The starting design was an antibody Fv modelled against a bacterial ABM domain-containing protein.

Target sequence: MIIVIVKAKIKNNKHEELRKIANILQYEYAVNENGCEQYESFIDGDTFITIERWSSQESLDLHLEAEHLKVYVPKLRECVVDETFDVQFIKSDDVSFVKI

Starting design: VH: DVQLQESGPSLVKPSQTLSLTCSVTGDSVLNGYDSWIRKFPGNRLEYMGYVLATGRTRYNPSLKSRISITRDTSKNQYYLDLNSVTTEDTATYYCANTFYGYWGQGTLVTVSA VL: DIVLTQSPATLSVTPGNSVSLSCRASQSVDIFLHWYQQKSHESPRLLIKFATELASGIPSRFSGSGSGTDFTLSINSVETEDFGMYFCQQDYGTRWTFGGGTKLEIK

Structure prediction before any mutation:
């Protein structure tokens, strides 16, 4: 299981455009991708964050090669400072959920 | 702005391994689809392969037994190794990211005895 | 592999006239077809992405059309700096290929 945390700084006046693209990736594509267990994106001020969970390395690699990413990731990069995403890949054996 | 620059030998002997480095500079980092492309004499272009942000690689089937593309994220570099070269591997080699239109200047590598 | 066939191999044109270059794919590549210009001793320059989208900094006399298997690059009123090689490239799936190129030369 691979957890992915993506962070970026949003360019001035690009928040609305970035939100539209991120919504397409989350609600139109990620919900239907094999091995996608979680895909949620957030904007906090000028910070863009995506939290992802993929069931296997193979499912993540197929996601990274997906045709829709070839279209939308370049557009998303145009909305962020330095066209740069900071990405963490976290390898994990399991996840548990508790309500507090 | 992103800049790509190839480095390595300009002359390699047959049967040796051709090793090239792509250095990525500017405001971007290695972000997937970091690629090697070559142009043969006669203007034919060949997509050799790429490496993803996870380190996974995809190679042109015609090269799969001879090619290796690797990366070093701490140096912002990725590499081409092409084993057992022949004179038919003489070409201008480019590092590139075709999605973003980033290309190195290209480096001519001649394979000659 | 997806073979990209470009025609004509060479196209002679007088500056000021318009031309069309063809790229045909052996199977559908959807919109994942891109056009490059390469002049002597230079790196390839992206002209058109996703069949129809003009790349940044490219003059509007360049345009692209098509989808699936049949694609066209059009140059309206060719200028002297436009002479050189033109390549189509597809990135559908994971086995990416270039066309054989069309040489655009002065008539």
């Amino acid at each position: 299981m691979i957890i992915v945390i993506v962070k970026a700084k949003i360019k001035n006046n690009k928040h609305e455009e970035l939100r539209k693209i991120a919504n397409i990736l989350q609600y139109e594509y990620a919900v239907n991708e094999n091995g996608c267990e979680q895909y949620e994106s957030f904007i906090d001020g000028d910070t863009f964050i995506t939290i992802e969970r993929w069931s296997s390395q193979e499912s993540l690699d197929l996601h990274l090669e997906a045709e829709h990413l070839k279209v939308y990731v370049p557009k998303l990069r145009e909305c962020v400072v330095d066209e740069t995403f900071d990405v963490q890949f976290i390898k994990s054996d399991d996840v548990s959920f508790v309500k507090i | 702005d992103v800049q790509l620059q190839e480095s390595g030998p300009s002359l390699v002997k047959p049967s040796q391994t051709l090793s090239l480095t792509c250095s990525v500079t500017g405001d971007s980092v290695l972000n997937g689809y970091d690629s090697w492309i070559r142009k043969f004499p006669g203007n034919r272009l060949e997509y050799m392969g790429y490496v993803l942000a996870t380190g996974r690689t995809r190679y042109n089937p015609s090269l799969k037994s001879r090619i290796s593309i690797t990366r070093d994220t701490s140096k912002n570099q990725y590499y081409l190794d092409l084993n057992s070269v022949t004179t038919e591997d003489t070409a201008t080699y480019y590092c590139a990211n075709t999605f973003y239109g980033y290309w190195g200047q290209g480096t001519l590598v001649t394979v000659s005895a | 592999d997806i073979v990209l066939t470009q025609s004509p191999a060479t196209l002679s044109v007088t500056p000021g006239n318009s031309v069309s270059l063809s790229c045909r794919a052996s199977q559908s590549v959807d919109i994942f077809l891109h056009w490059y210009q390469q002049k002597s001793h230079e790196s390839p320059r992206l002209l058109i992405k996703f069949a129809t989208e003009l790349a940044s900094g490219i003059p509007s006399r360049f345009s692209g059309s098509g989808s699936g298997t049949d694609f066209t690059l059009s140059i309206n009123s060719v200028e002297t700096e436009d002479f050189g090689m033109y390549f189509c490239q597809q990135d559908y799936g994971t086995r990416w290929t270039f066309g054989g190129g069309t040489k655009l030369e002065i008539k």

All structures and binding outcomes were computed, not measured. Numbering is sequential along each chain; binder residues are marked VH or VL, and unmarked residues belong to the target.

The Fv sat across a largely helical surface. At its acidic end, VH Arg56 and VH Arg58 formed salt bridges with Asp61 and Glu65. In the middle, VH Phe99, VL Phe32 and VL Phe50 gathered around Lys70 and Val71. Farther along, VH Tyr100 lay against Pro74 and Arg77, and VH Asp27 approached the like-charged Asp82 in a target loop.

## Design 1

The binder was changed by VH S28A/Y102K and VL Y92L, and a large predicted impairment followed. VH Tyr102 had hydrogen-bonded to Glu83, VL Tyr92 had rested on Glu67, and VH Ser28 had only grazed the target. Losing the tyrosines may have mattered, but the variant could not be placed reliably.

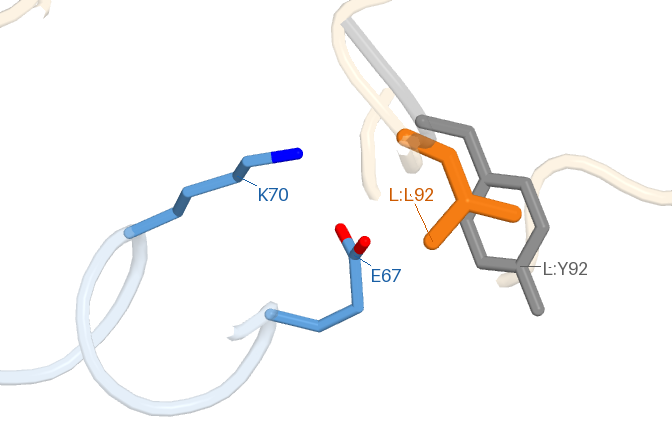
VL Y92L is overlaid on the parent pose near Glu67 and Lys70, with the old side chain gray, the new one orange and target residues blue. The close-ups each come from a single predicted structure, whose polar contacts are dashed; only those that persist from model to model count as bonds in the text.

## Design 2

In predicted binding, the VH D27H/L52K and VL F50I variant was severely impaired. VH Leu52 had lain against Glu65, and VL Phe50 against Lys70 and Val71. Removing the VH Asp27 charge near Asp82 did not rescue the combination, and no dependable structure emerged to show why.

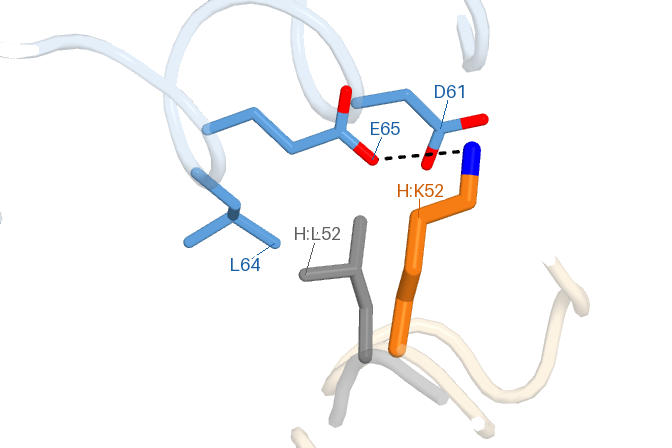
VH L52K is shown beside Asp61, Leu64 and Glu65.

## Design 3

With VH Y33F/A53L included, the binder was expected to outbind the parent sequence by a wide margin. Without the hydroxyl, VH Phe33 gave up a hydrogen bond to the Leu64 backbone and settled against Glu65. VH Leu53 only brushed Phe89, which the alanine had contacted more closely. VH Arg56 gained a salt bridge to Glu58, while VH Thr54 left Leu60. Better seating on the acidic patch may explain the gain, though neither change was isolated. Both were carried forward.

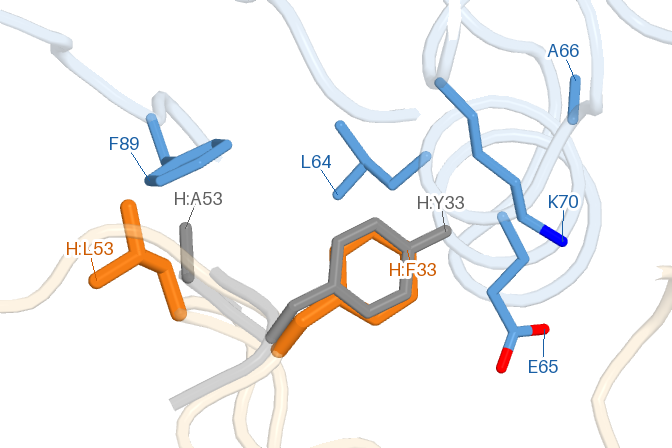
VH Y33F/A53L is shown with Leu64, Glu65, Lys70 and Phe89.

## Design 4

VH L52R/Y102R and VL F50M were introduced, and computed binding fell sharply. VH Leu52 had contacted Asp61 and Glu65, VL Phe50 had covered Lys70 and Val71, and VH Tyr102 had been marginal. The new placement was uncertain. As in design 2, a positive charge at VH 52 accompanied loss of the VL 50 ring, so either could have been responsible.

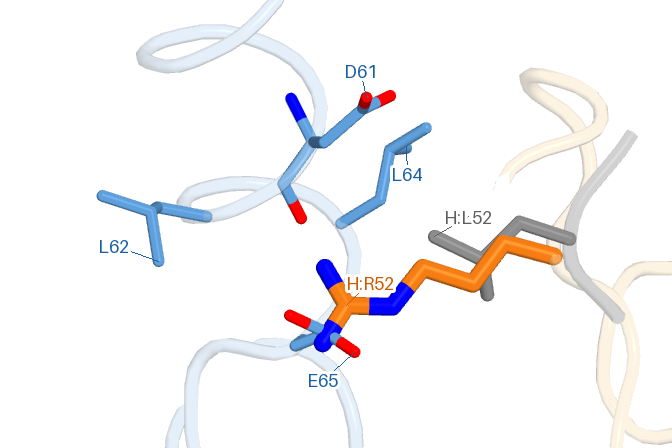
VH L52R is overlaid on the parent pose near Asp61, Leu64 and Glu65.

## Design 5

Modelled binding of the VH R58K/F99W and VL T94I variant was greatly impaired. VH Arg58 and VL Thr94 had both met Glu65, and VH Phe99 had pressed against Lys70. Lysine may have lacked arginine's reach, or tryptophan may have been too bulky, but there was no trustworthy pose to check.

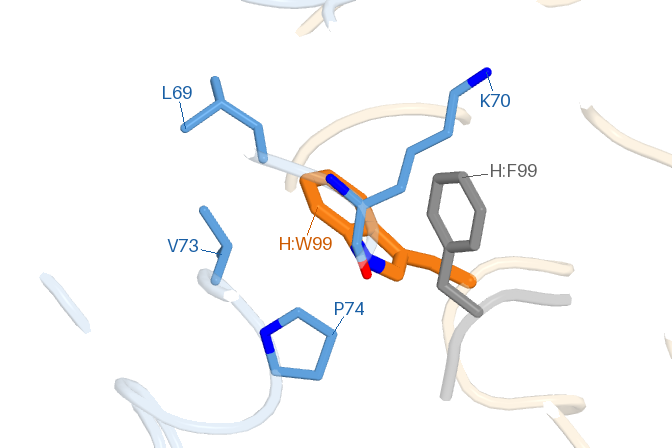
VH F99W appears among Leu69, Lys70, Val73 and Pro74.

## Design 6

Carrying VH F99V and VL F32H, the binder was predicted to underperform the parent sequence. VH Val99 scarcely reached Lys70, and VL His32 kept Glu67 but lost Lys70 and Val71. Both smaller side chains probably left nonpolar surface uncovered, despite new contacts from VH Tyr100 to Val73 and VL Trp96 to Lys70.

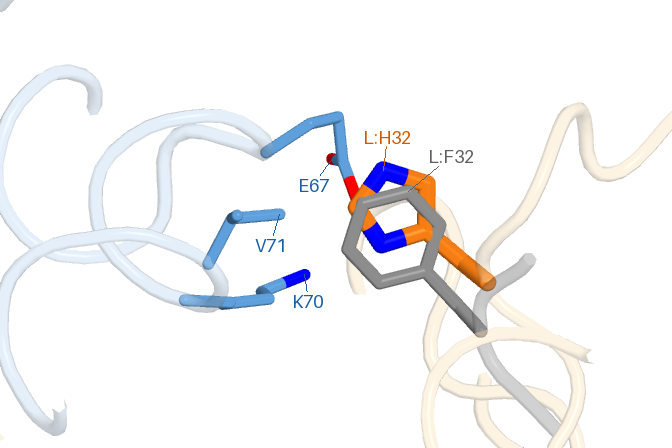
VL F32H is shown facing Glu67, Lys70 and Val71.

## Design 7

The changes were VH L52I/F99I, and the predicted result was enhanced binding. VH Ile52 retained Asp61 and Glu65 and added Leu64, while VH Ile99 held the Lys70 contact that valine had largely lost. VH Thr54 also reached Leu64, and VH Arg56 formed a salt bridge with Glu65. Isoleucine's branching may have fitted the helix more closely. Both changes entered the parent sequence.

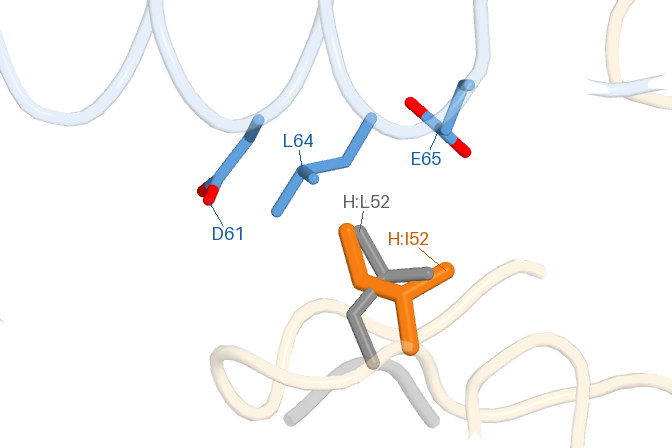
VH L52I is shown against Asp61, Leu64 and Glu65.

## Design 8

In computed binding, the VH I52N and VL G93V variant was impaired. Polar VH Asn52 only skimmed Leu64 and Glu65, suggesting that this site preferred a hydrocarbon side chain. VL Val93 preserved the backbone hydrogen bonds to Glu67 and Lys70, although neighbouring VL Thr94 lost Glu65.

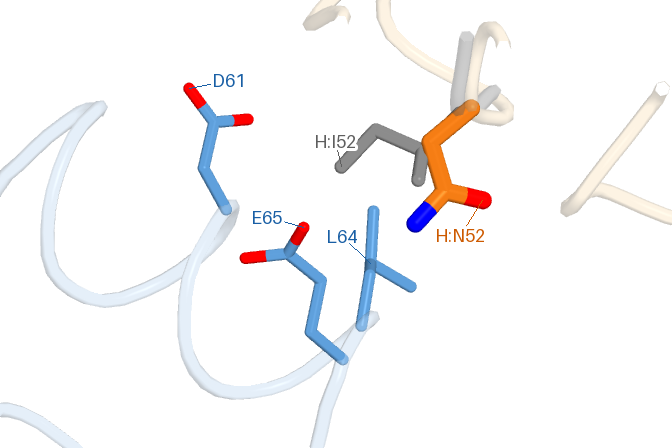
VH I52N appears beside Asp61, Leu64 and Glu65.

## Design 9

With VH Y100N/G101D and VL Y92R present, the binder was expected to trail the parent sequence. VH Asn100 lost tyrosine's packing against Pro74 and its hydrogen bond to Arg77, and VH Asp101 found no stable partner. VL Arg92 formed a salt bridge with Glu67, but VL Asp30 now sat near that same negative charge, and VL Gly93 lost its bond to it. These costs plausibly outweighed the new bridge.

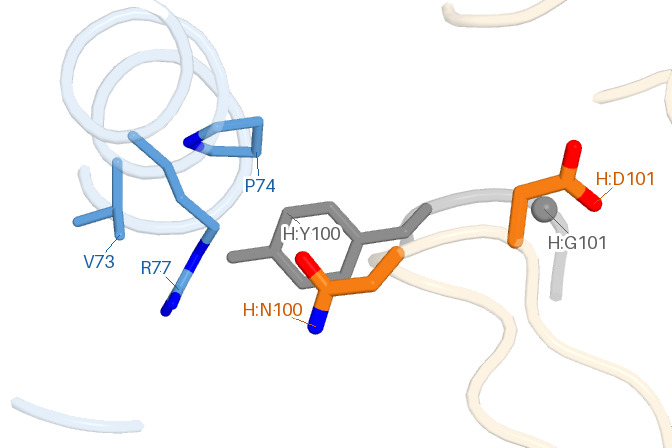
VH Y100N/G101D is shown with Val73, Pro74 and Arg77.

## Design 10

The binder received VH N31S/Y100R, with essentially no net effect on predicted binding. VH Ser31 loosened its contact with Arg77. VH Arg100 lost Pro74 and lay against the like-charged Arg77, but formed a salt bridge with Glu83, to which VH Tyr102 also hydrogen-bonded. Gains and losses apparently cancelled, and the parent sequence was retained.

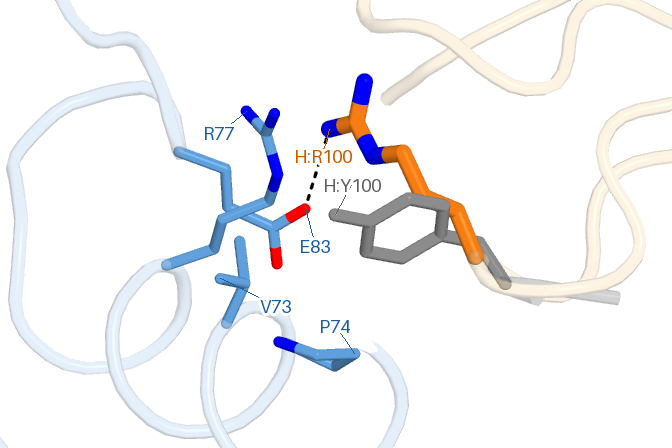
VH Y100R appears near Pro74, Arg77 and Glu83.

## Design 11

For the VH F33P and VL F50G variant, modelled binding was heavily impaired. The VH ring had covered Glu65 and Lys70, and the VL ring Lys70 and Val71. Neither replacement held a lasting contact, which probably left the centre of the interface poorly packed.

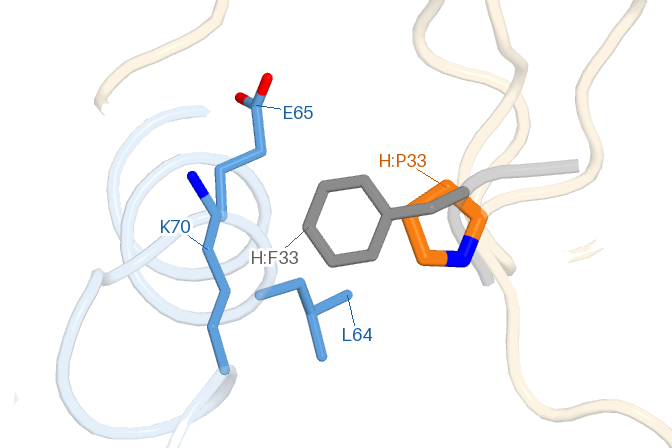
VH F33P is shown with Leu64, Glu65 and Lys70.

## Design 12

With VH D34W and VL D91S/R95T included, the binder was predicted to track the parent sequence closely. VH 34 and VL 95 had no persistent target contact before or after. VL 91 still bonded to Lys70 through its backbone, which may explain why its side chain could change. The changes were not kept.

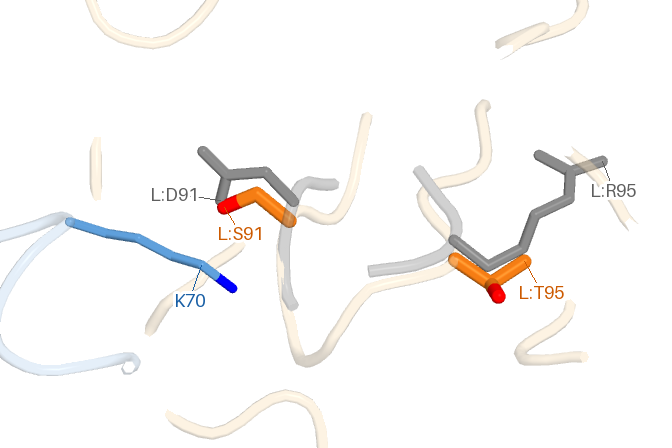
VL D91S/R95T is drawn with Lys70.

## Design 13

VH D27S/V29H/N31Y was introduced, and an enhancement in computed binding followed. VH Ser27 removed the negative charge beside Asp82. Where valine had made no lasting contact, VH His29 hydrogen-bonded to Thr84 and to the backbones of Asp82 and Glu83. VH Tyr31 stayed against Arg77, bonded to it through its own backbone, and added packing and a hydrogen bond with Glu83. Less repulsion and a fuller grip on the loop could both have contributed. VL Trp96 also gained contact with Lys70, and this design became the parent sequence.

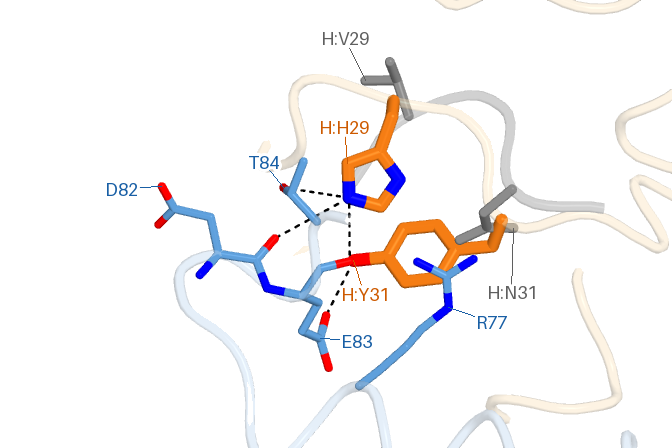
VH V29H/N31Y is shown with Arg77, Asp82, Glu83 and Thr84.

## Design 14

In predicted binding, the VH R58H and VL W96Q variant was impaired. Shorter, largely neutral VH His58 lost the Glu65 salt bridge, and VL Gln96 left Lys70. VH Tyr31 picked up Leu64 and Leu69 while VH His29 lost its loop hydrogen bonds, suggesting that the disturbance spread.

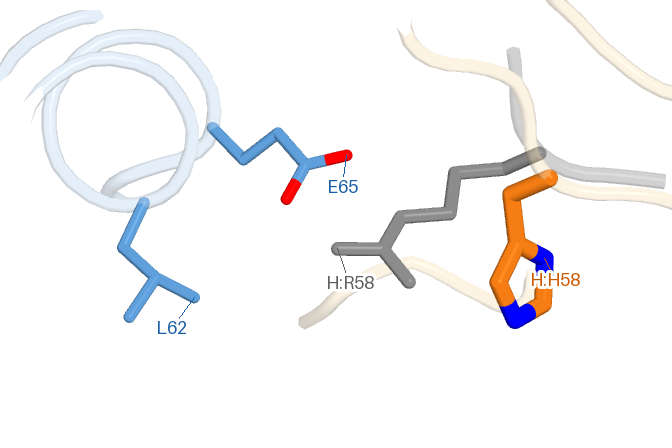
VH R58H appears beside Leu62 and Glu65.

## Design 15

Carrying VH F33I and VL W96Q, the binder was expected to fall short of the parent sequence. VH Ile33 lost Glu65 and only grazed Lys70, VL Gln96 again lost Lys70, and the VH His29 bonds disappeared. The repeated pattern cast suspicion on VL W96Q, although it was never tested alone.

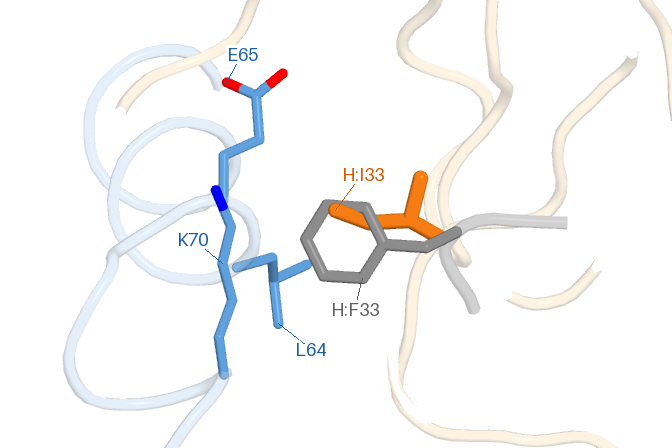
VH F33I is shown near Leu64, Glu65 and Lys70.

## Design 16

The binder was changed by VH F33D/R56K, and predicted binding dropped steeply. VH Phe33 had covered Glu65 and Lys70, and VH Arg56 had paired with Glu58, Asp61 and Glu65. No reliable pose resulted, but aspartate could have repelled Glu65, and lysine cannot spread its charge as arginine does.

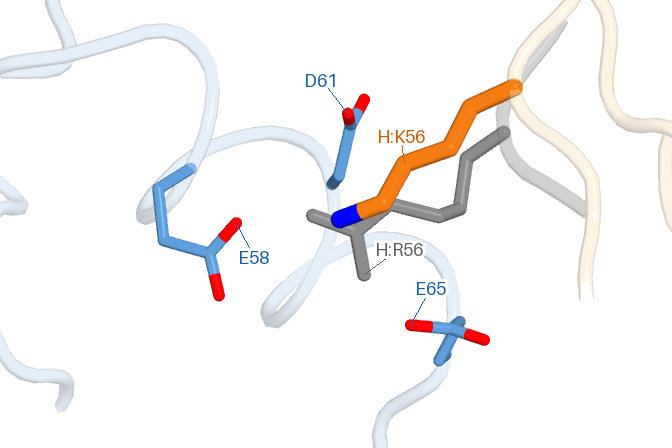
VH R56K is overlaid on the parent pose near Glu58, Asp61 and Glu65.

## Design 17

Computed binding of the VH R56Y and VL F32Y variant was strongly impaired. VH Tyr56 rested on Glu65 but could not replace arginine's salt bridges. VL Tyr32 gained a hydrogen bond to the Glu67 backbone and lost Lys70. The Fv shifted, shedding contacts from VH His29, VH Tyr31 and VH Ile52. Lost charge pairing was a likely contributor.

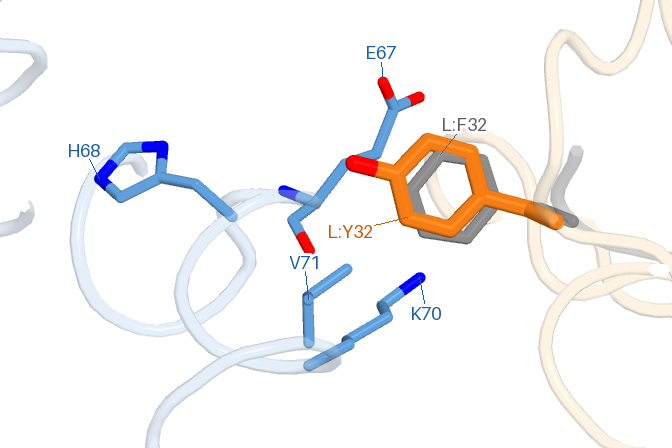
VL F32Y is shown with Glu67, His68, Lys70 and Val71.

## What the predictions favored

Design 13 was best overall, with predicted binding far better than the start. It carried VH D27S/V29H/N31Y/Y33F/L52I/A53L/F99I and an unchanged VL.

Final design: VH: DVQLQESGPSLVKPSQTLSLTCSVTGSSHLYGFDSWIRKFPGNRLEYMGYVILTGRTRYNPSLKSRISITRDTSKNQYYLDLNSVTTEDTATYYCANTIYGYWGQGTLVTVSA VL: DIVLTQSPATLSVTPGNSVSLSCRASQSVDIFLHWYQQKSHESPRLLIKFATELASGIPSRFSGSGSGTDFTLSINSVETEDFGMYFCQQDYGTRWTFGGGTKLEIK

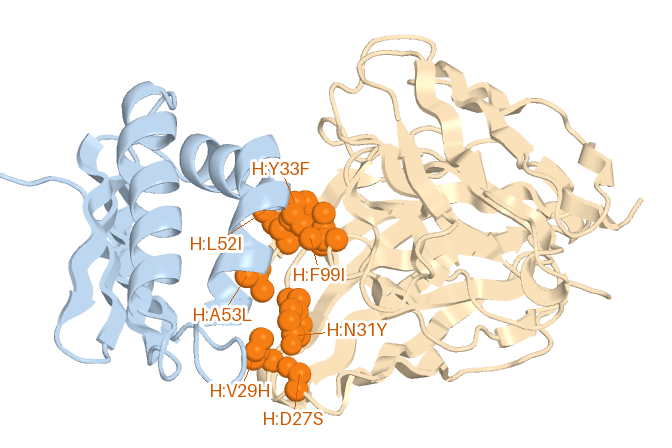
The final complex is shown with the target pale blue, the binder pale orange and side chains differing from the start as orange spheres.

Because changes came in groups, preferences at single positions remained inferences. At the acidic patch of Glu58, Asp61 and Glu65, the predictions favored arginines at VH 56 and 58, beside nonpolar VH Ile52 and VH Phe33. Around Lys70 and Val71, they favored hydrophobic cover from VH Ile99 and aromatic rings at VL 32, 50 and 96, with backbone hydrogen bonds from VL 91 and 93. Toward Arg77 and the Asp82 to Thr84 loop, they favored hydrogen-bonding rings at VH 29, 31 and 100 and a neutral VH 27.

They argued against replacing either arginine, putting a charged or polar residue at VH 52 despite the nearby acids, using valine or tryptophan at VH 99, or stripping the rings from VH 33 and VL 50 and 96.